# Side-chain swaps in a minibinder against RidA

A tryptophan, with its broad ring and hydrogen-bonding nitrogen, stands out in the site studied here on RidA, an enamine deaminase from Actinomycetota. The site consists mostly of helices, bordered by loops. The structures and binding effects described below may be plausible, but all were computed and none was measured.

Target sequence: MSRESVDAPGCGHATPIPAASRIGPLLASSVVAPYDVGTREVPADAGEQVANVFRRAGLILAAADAGWADVLRITFFTTGPATRDAIDRVWTEHFPDPESRPARHTQLVTLPAGMEVQCEFLAVLPA

Starting 63-residue minibinder: QNESEDYEEAIELIVRLARSARRSGNPAAFRFHLDSLYALLKAPKKYSEEEVEALVERYLEQQ

Predicted structure:
Amino acid sequence: MSRESVDAPGCGHATPIPAASRIGPLLASSVVAPYDVGTREVPADAGEQVANVFRRAGLILAAADAGWADVLRITFFTTGPATRDAIDRVWTEHFPDPESRPARHTQLVTLPAGMEVQCEFLAVLPA
Amino acid sequence: QNESEDYEEAIELIVRLARSARRSGNPAAFRFHLDSLYALLKAPKKYSEEEVEALVERYLEQQ
């Protein structure tokens, strides 16, 4: 299997990394940043940043012909506890079945100015 | 490179996500993607609120 870069609309990076990379059934995202769609503007509201991160992850999944059911793991990177309730709310909206949720980990980190959350994900696509 | 093509592709992908959530019987995920579609259609400020609603209905026809 060869490695393929996945591009998603509005999810490009200023650095030479793709939105995600794929080898066979394995799809790994690069960093998913909380930008408003089609811009590089970060909203001040932490809840809007969380929504933006999920929205962009969804675009990347769809661009790879994948869906939320294919997600194995999401790692969130946060600057503090302010985003936790929003992450939990959007998480349960996307993964309502407690018997079928991705693995999740949250790391406390330093992020670019204005950002309170980013994520990355791993997905496994049907063969 | 072509922002108009990226815009149209993003609409298409969000519609796909919304339809998938509807097929799975997940109204919360459907609402989330519907809100994403509204946000995307409002961003360029070229459609009235009524036009945005009509476009959303057209994109998600087959309910």
């Amino acid at each position: 299997m060869s490695r393929e870069s996945v591009d998603a609309p509005g999810c490009g990076h200023a650095t030479p990394i793709p939105a995600a990379s794929r080898i066979g059934p394995l799809l790994a995202s690069s960093v998913v940043a909380p930008y408003d769609v089609g811009t590089r503007e970060v909203p001040a509201d932490a809840g809007e940043q969380v929504a933006n991160v999920f929205r962009r992850a969804g675009l990347i999944l769809a661009a790879a012909d994948a869906g939320w059911a294919d997600v194995l793991r999401i790692t969130f990177f946060t600057t503090g506890p302010a985003t936790r309730d929003a992450i939990d709310r959007v998480w349960t909206e996307h993964f309502p079945d407690p018997e079928s949720r991705p693995a999740r980990h949250t790391q406390l980190v330093t992020l670019p100015a204005g950002m309170e959350v980013q994520c990355e994900f791993l997905a496994v696509l049907p063969a | 490179q072509n922002e108009s093509e990226d815009y149209e592709e993003a609409i298409e992908l969000i519609v796909r996500l919304a339809r998938s959530a509807r097929r799975s019987g997940n109204p919360a995920a459907f609402r989330f993607h519907l809100d994403s579609l509204y946000a995307l259609l409002k961003a360029p400020k070229k459609y009235s609120e009524e036009e945005v609603e009509a476009l959303v209905e057209r994109y998600l026809e087959q309910q």

At the start, the binder's first helix lay along the target's Pro9, Gly58, Leu59, Ala62 and Ala63. Its second helix reached the target's Val37, Arg55, Glu93, His94 and that tryptophan, Trp68. Each design applied one or two binder swaps to the baseline, the best design up to that point.

## H33L

H33L ranked far worse than the starting design. The binder's His33, in the second helix, had rested against the target's Trp68 and hydrogen-bonded to it. With leucine there, no reliable complex was predicted. Leucine offers bulk but no polar atoms, which suggests that a purely hydrocarbon side chain suited this spot poorly.

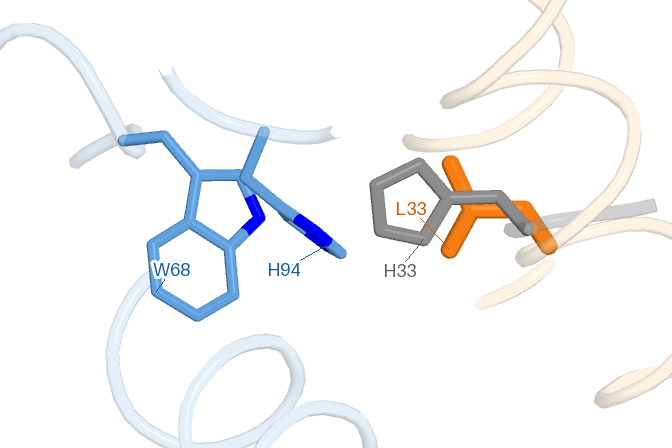
H33L beside the target's Trp68 and His94, with the old side chain in gray, the new one in orange and target residues in blue. In every panel, a dashed line is a polar contact in that particular model; the description keeps to bonds found in a majority of the models.

## L40K

The design carrying L40K also ranked far worse. Further along the second helix, Leu40 had made a hydrophobic contact with the target's Val37, and the lysine version could not be placed with confidence. A charge is costly to shield from water, and valine offers no compensating partner.

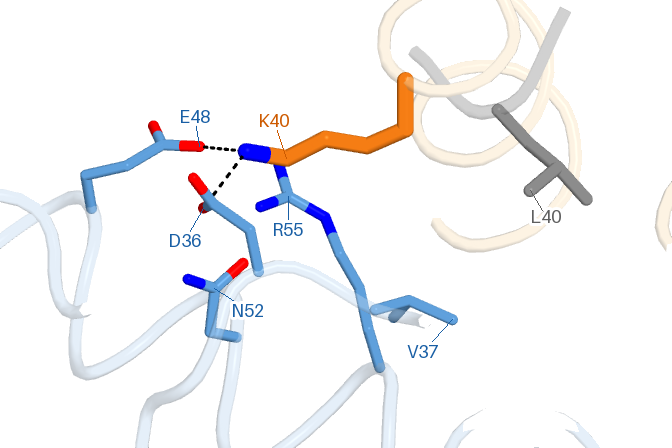
L40K with the target's Asp36, Val37, Glu48, Asn52 and Arg55.

## D6K

D6K ranked worse. Asp6, early in the binder's first helix, had touched the target's Pro9, while the lysine design had no trustworthy bound arrangement. Reversing the charge may have mattered, though a contact with uncharged proline does not show why.

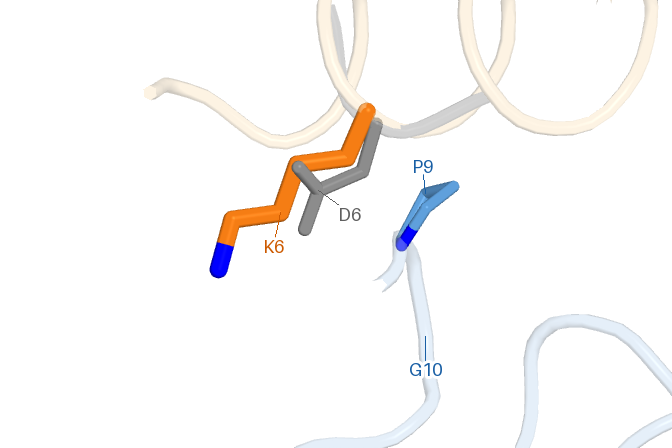
D6K near the target's Pro9 and Gly10.

## R16M

With R16M, the design ranked worse. Arg16, in the first helix, had formed a salt bridge with the target's Asp65 and a hydrogen bond to the backbone of its Ala62. Methionine is long but can replace neither interaction, a likely reason that the binder's placement became uncertain.

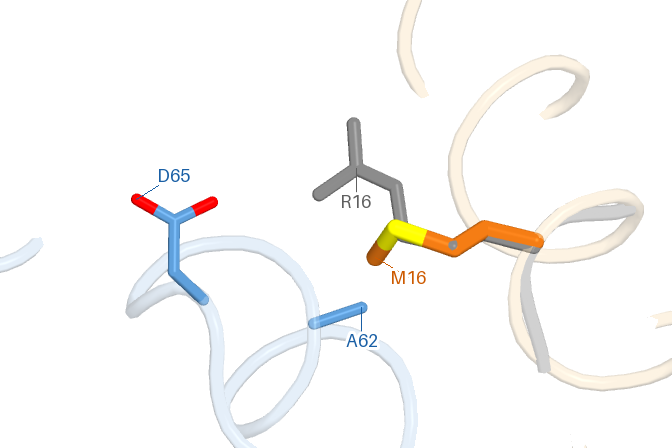
R16M beside the target's Ala62 and Asp65.

## E9G

E9G ranked better and became the baseline. The binder's Glu9, in the first helix, had leaned on the target's Pro9, which the new glycine only grazed. Meanwhile, the binder's Asp6 gained a hydrogen bond to the backbone of the target's Gly10. Glycine usually destabilizes a helix, but removing a side chain here may have let the helix settle against the target's loop.

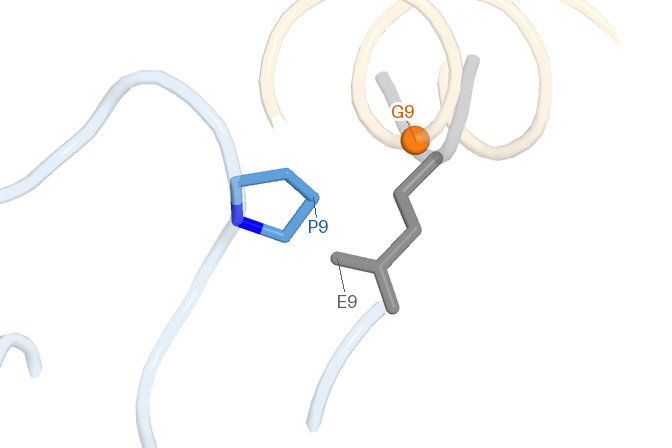
E9G next to the target's Pro9.

## S36T

S36T ranked worse than the new baseline. In the second helix, both serine and threonine lay against the target's Arg55 and hydrogen-bonded to it, so the contacts did not explain the difference. Threonine's extra methyl group may have been awkward in the helix.

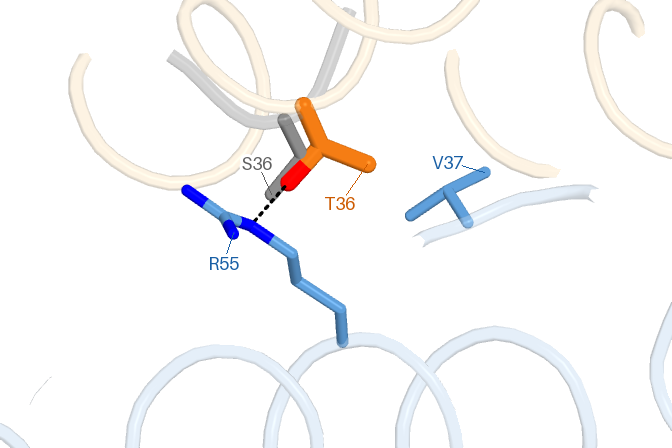
S36T with the target's Val37 and Arg55.

## A10M

The A10M design ranked better and was carried forward. Ala10, in the first helix, had reached only the target's Pro9. Methionine kept that contact and extended to the target's Gly10, Gly38 and Leu59. Its flexible, nonpolar chain probably filled space between the loops and the helix, outweighing the loss of the hydrogen bond that the binder's Asp6 had recently gained.

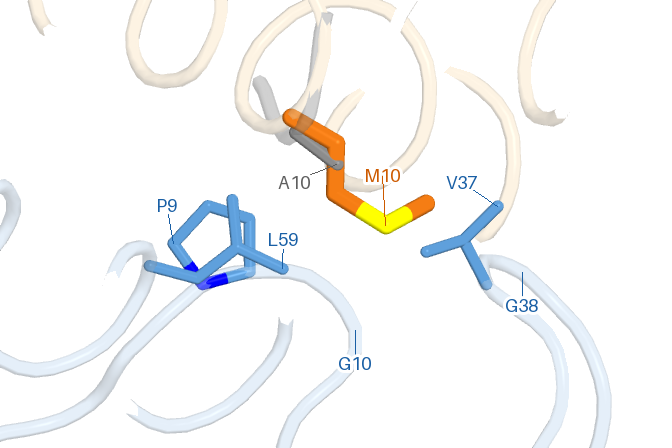
A10M among the target's Pro9, Gly10, Val37, Gly38 and Leu59.

## L13I and A29T

Together, L13I and A29T ranked far worse. Leu13, in the first helix, had nestled among the target's Pro9, Leu59, Ala62 and Ala63, and isoleucine no longer reached Ala63. In the second helix, Thr29 hydrogen-bonded to the backbone of the target's Glu93, a residue that alanine had only brushed.

Elsewhere, the binder's Arg16 lost its salt bridge and hydrogen bond, and its Leu17 left the target's Gly58. Isoleucine branches closer to the backbone and may have displaced the first helix, but neither swap was tested alone.

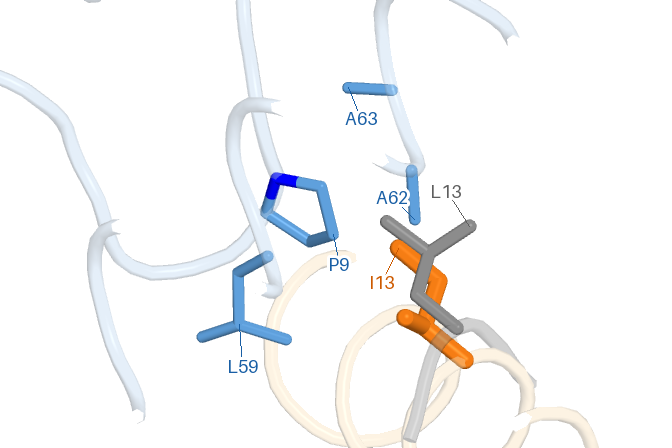
L13I among the target's Pro9, Leu59, Ala62 and Ala63.

## I14A and A39L

The pairing of I14A and A39L ranked better, and both entered the baseline. In the first helix, shortening Ile14 to alanine left only slight contact with the target's Leu59. In the second, Leu39 lightly touched the target's Val37 and Arg55, where alanine had skimmed Val37 alone.

The binder's Tyr7 now met the target's Gly38, Leu17 reached the target's Leu59, and His33 added a hydrogen bond to the target's His94. The binder's Asp6 and Met10 loosened their contacts with the target's Pro9 and Gly38, respectively. The benefit seemed to come from a resettling of the interface that could not be credited to either swap alone.

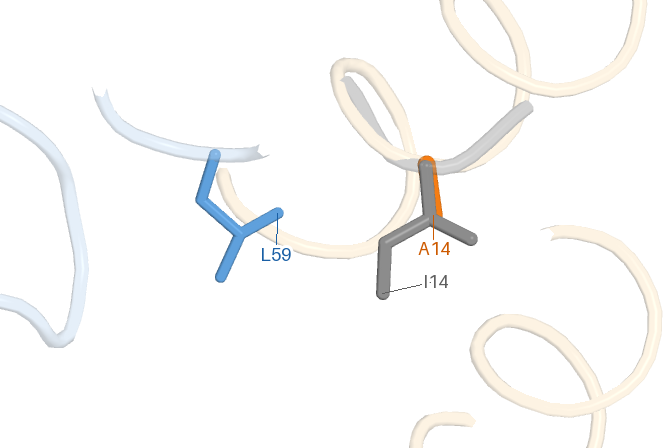
I14A beside the target's Leu59.

## D6E

D6E ranked far worse. Asp6 had by now only fleeting contact with the target's Pro9 and Gly10, whereas the longer glutamate pressed against both and hydrogen-bonded to the Gly10 backbone.

The binder's Asn26 also gained a hydrogen bond to the backbone of the target's His94, and Leu39 moved onto the target's Arg55. However, Tyr7 left the target's Gly38, and Met10 traded the target's Leu59 for Gly38. The added hydrogen bonds may have come at the cost of better packing.

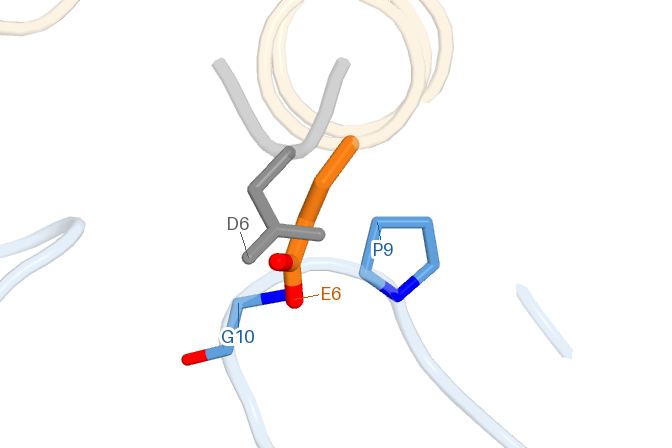
D6E near the target's Pro9 and Gly10.

## L13S and L39Y

Combining L13S with L39Y gave a design that ranked far worse, with no dependable predicted complex. Serine was too small and polar to cover the target's Pro9, Leu59, Ala62 and Ala63 as Leu13 had. Tyrosine put a large ring where Leu39 had just skirted the target's Val37 and Arg55. Either change could have been responsible.

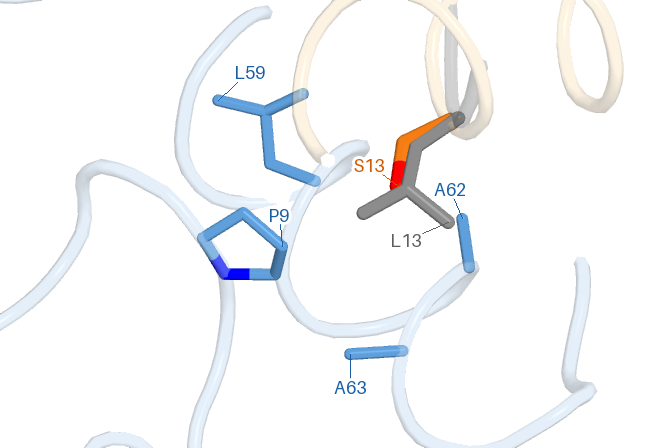
L13S among the target's Pro9, Leu59, Ala62 and Ala63.

## L17F

L17F, too, ranked far worse. Leu17, in the first helix, had fitted against the target's Gly58, Leu59 and Ala62, but the phenylalanine design found no convincing position. Glycine and alanine leave a shallow hollow on a helix, which may have accommodated leucine more easily than a rigid ring.

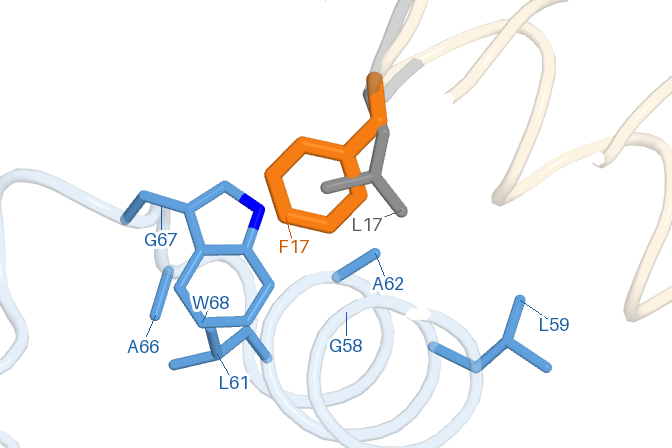
L17F with surrounding target residues, including Gly58, Leu59, Ala62 and Trp68.

## D6S

With D6S, the design ranked far worse. Serine stayed at the fringe of the target's Pro9 and Gly10, much as aspartate had, while the binder's Met10 and Leu39 gained contact with the target's Gly38 and Arg55, respectively. These contacts did not explain the drop. Since lysine, glutamate and serine all fared poorly, aspartate's particular combination of short reach and negative charge may have mattered.

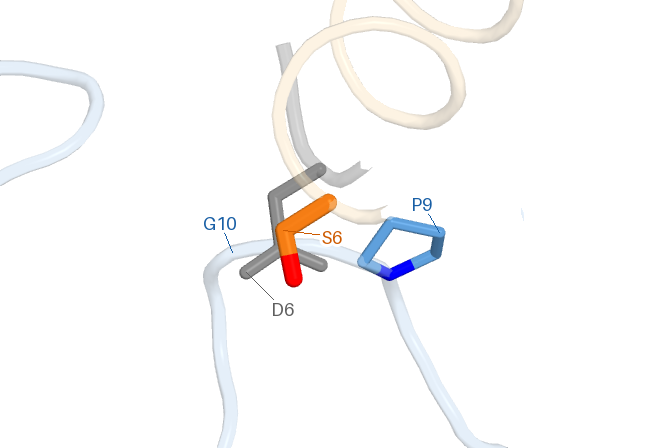
D6S near the target's Pro9 and Gly10.

## Y7D

The Y7D design ranked far worse. Tyr7, in the first helix, had lain against the target's Gly38, while aspartate made no lasting contact. The binder's Met10 and Leu17 both lost the target's Leu59, and Leu17 also lost Ala62. Met10, Asn26 and Leu39 gained the same contacts as with D6E. A ring can cover the backbone that glycine leaves exposed, so tyrosine may have steadied the whole helix.

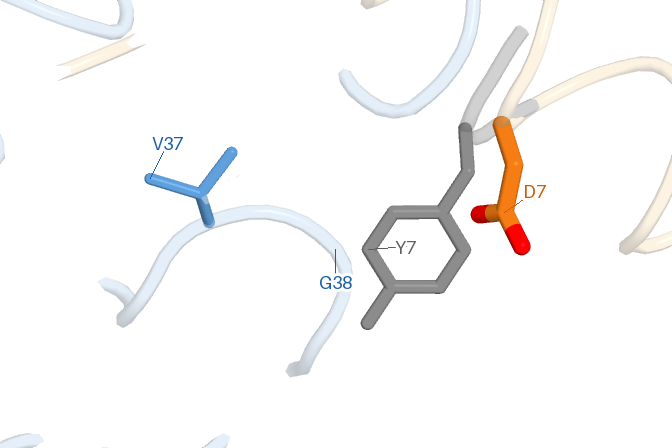
Y7D beside the target's Val37 and Gly38.

## L40I

L40I ranked better and joined the baseline. Isoleucine kept leucine's contact with the target's Val37, and the binder's Met10 now reached that valine too, although Asn26 lost contact with the target's Pro96. Unlike lysine earlier, this swap preserved the nonpolar chemistry, and its different shape may have allowed closer packing around Val37.

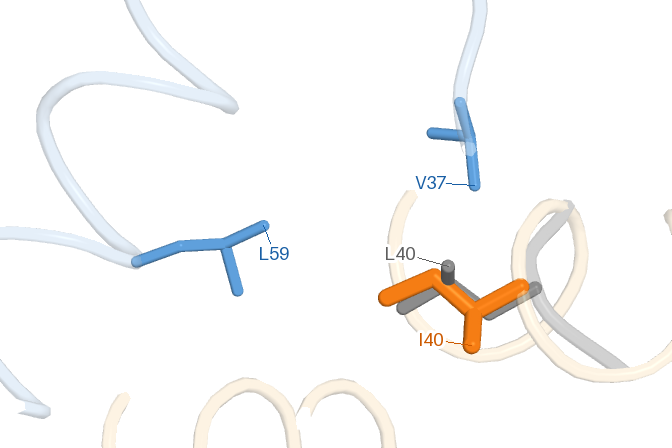
L40I with the target's Val37 and Leu59.

## A28S

A28S ranked about the same, so the baseline kept alanine. Both residues, near the start of the second helix, sat against the target's Glu93, and the binder's Asn26 regained contact with the target's Pro96. Serine's hydroxyl formed no hydrogen bond with the target and apparently added little.

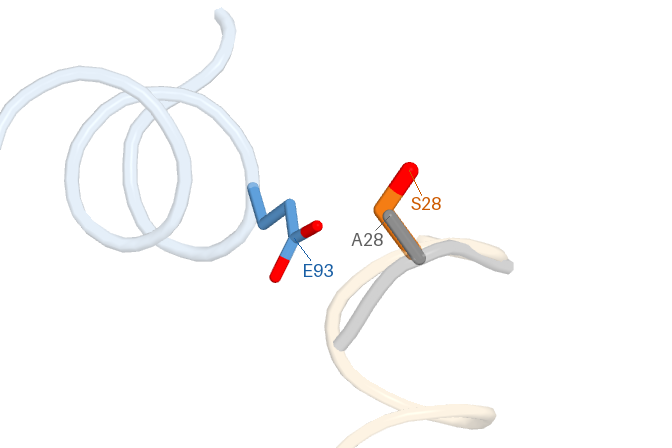
A28S next to the target's Glu93.

## H33E and K45G

H33E with K45G ranked roughly level with the baseline, and neither was kept. Glutamate gave up the hydrogen bonds from His33 to the target's Trp68 and His94, remaining only loosely in touch with them. Binder position 45, in a loop, had no persistent target contact as lysine or glycine. The binder's Tyr7 gained a hydrogen bond to the backbone of the target's Gly38.

Set beside H33L, this suggested that polarity at position 33 mattered more than histidine's exact bonds, although the second swap and the changed baseline left that uncertain.

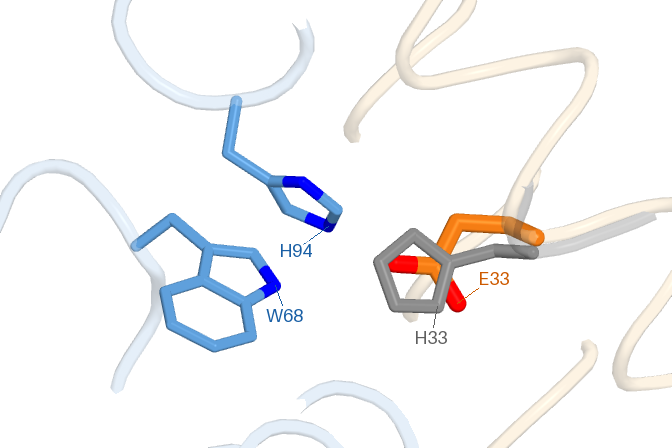
H33E beside the target's Trp68 and His94.

## What the predictions favored for this target

The best design overall carried E9G, A10M, I14A, A39L and L40I. It ranked far better than the start and had a confidently predicted interface.

Final sequence: QNESEDYEGMIELAVRLARSARRSGNPAAFRFHLDSLYLILKAPKKYSEEEVEALVERYLEQQ

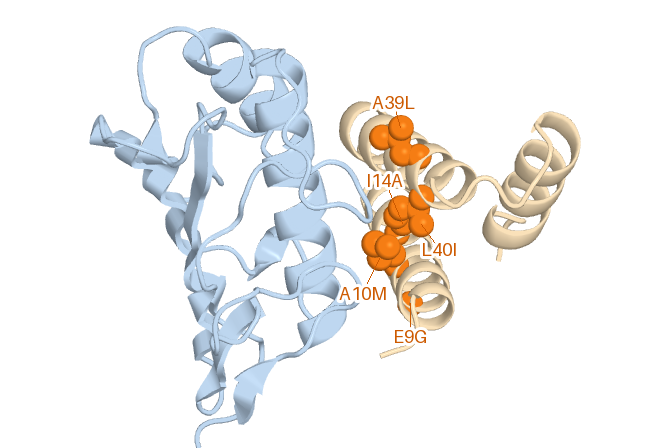
The final complex, with the target in pale blue, the binder in pale orange and side chains that differ from the start as orange spheres.

On the binder's first helix, the predictions favored a fitted nonpolar surface: flexible Met10, Leu13 and Leu17 around the target's Leu59, with the Tyr7 ring against the target's Gly38. Arg16 supplied a positive charge for the target's Asp65. Glycine suited position 9, alanine at 14 worked in combination with leucine at 39, and Asp6 outranked every replacement tried.

On the second helix, they favored Ile40 against the target's Val37, small Ser36 at its Arg55, a small residue at position 28 beside its Glu93, and a polar residue such as His33 near its Trp68 and His94. The binder's Phe32 contacted the target's Ala51, Phe54, Arg55, Val90 and His94, and Asn26 bonded to the backbone of the target's Glu93, but neither was varied.

The swaps to avoid were those that put a charge at binder position 7 or 40, a bulky ring at 17, threonine at 36 or leucine at 33, or that removed the charge at 16. Both designs that replaced Leu13 also fared badly, though each carried a second swap. Extra hydrogen bonds did not reliably improve predicted binding, particularly when nonpolar contacts were lost along the way.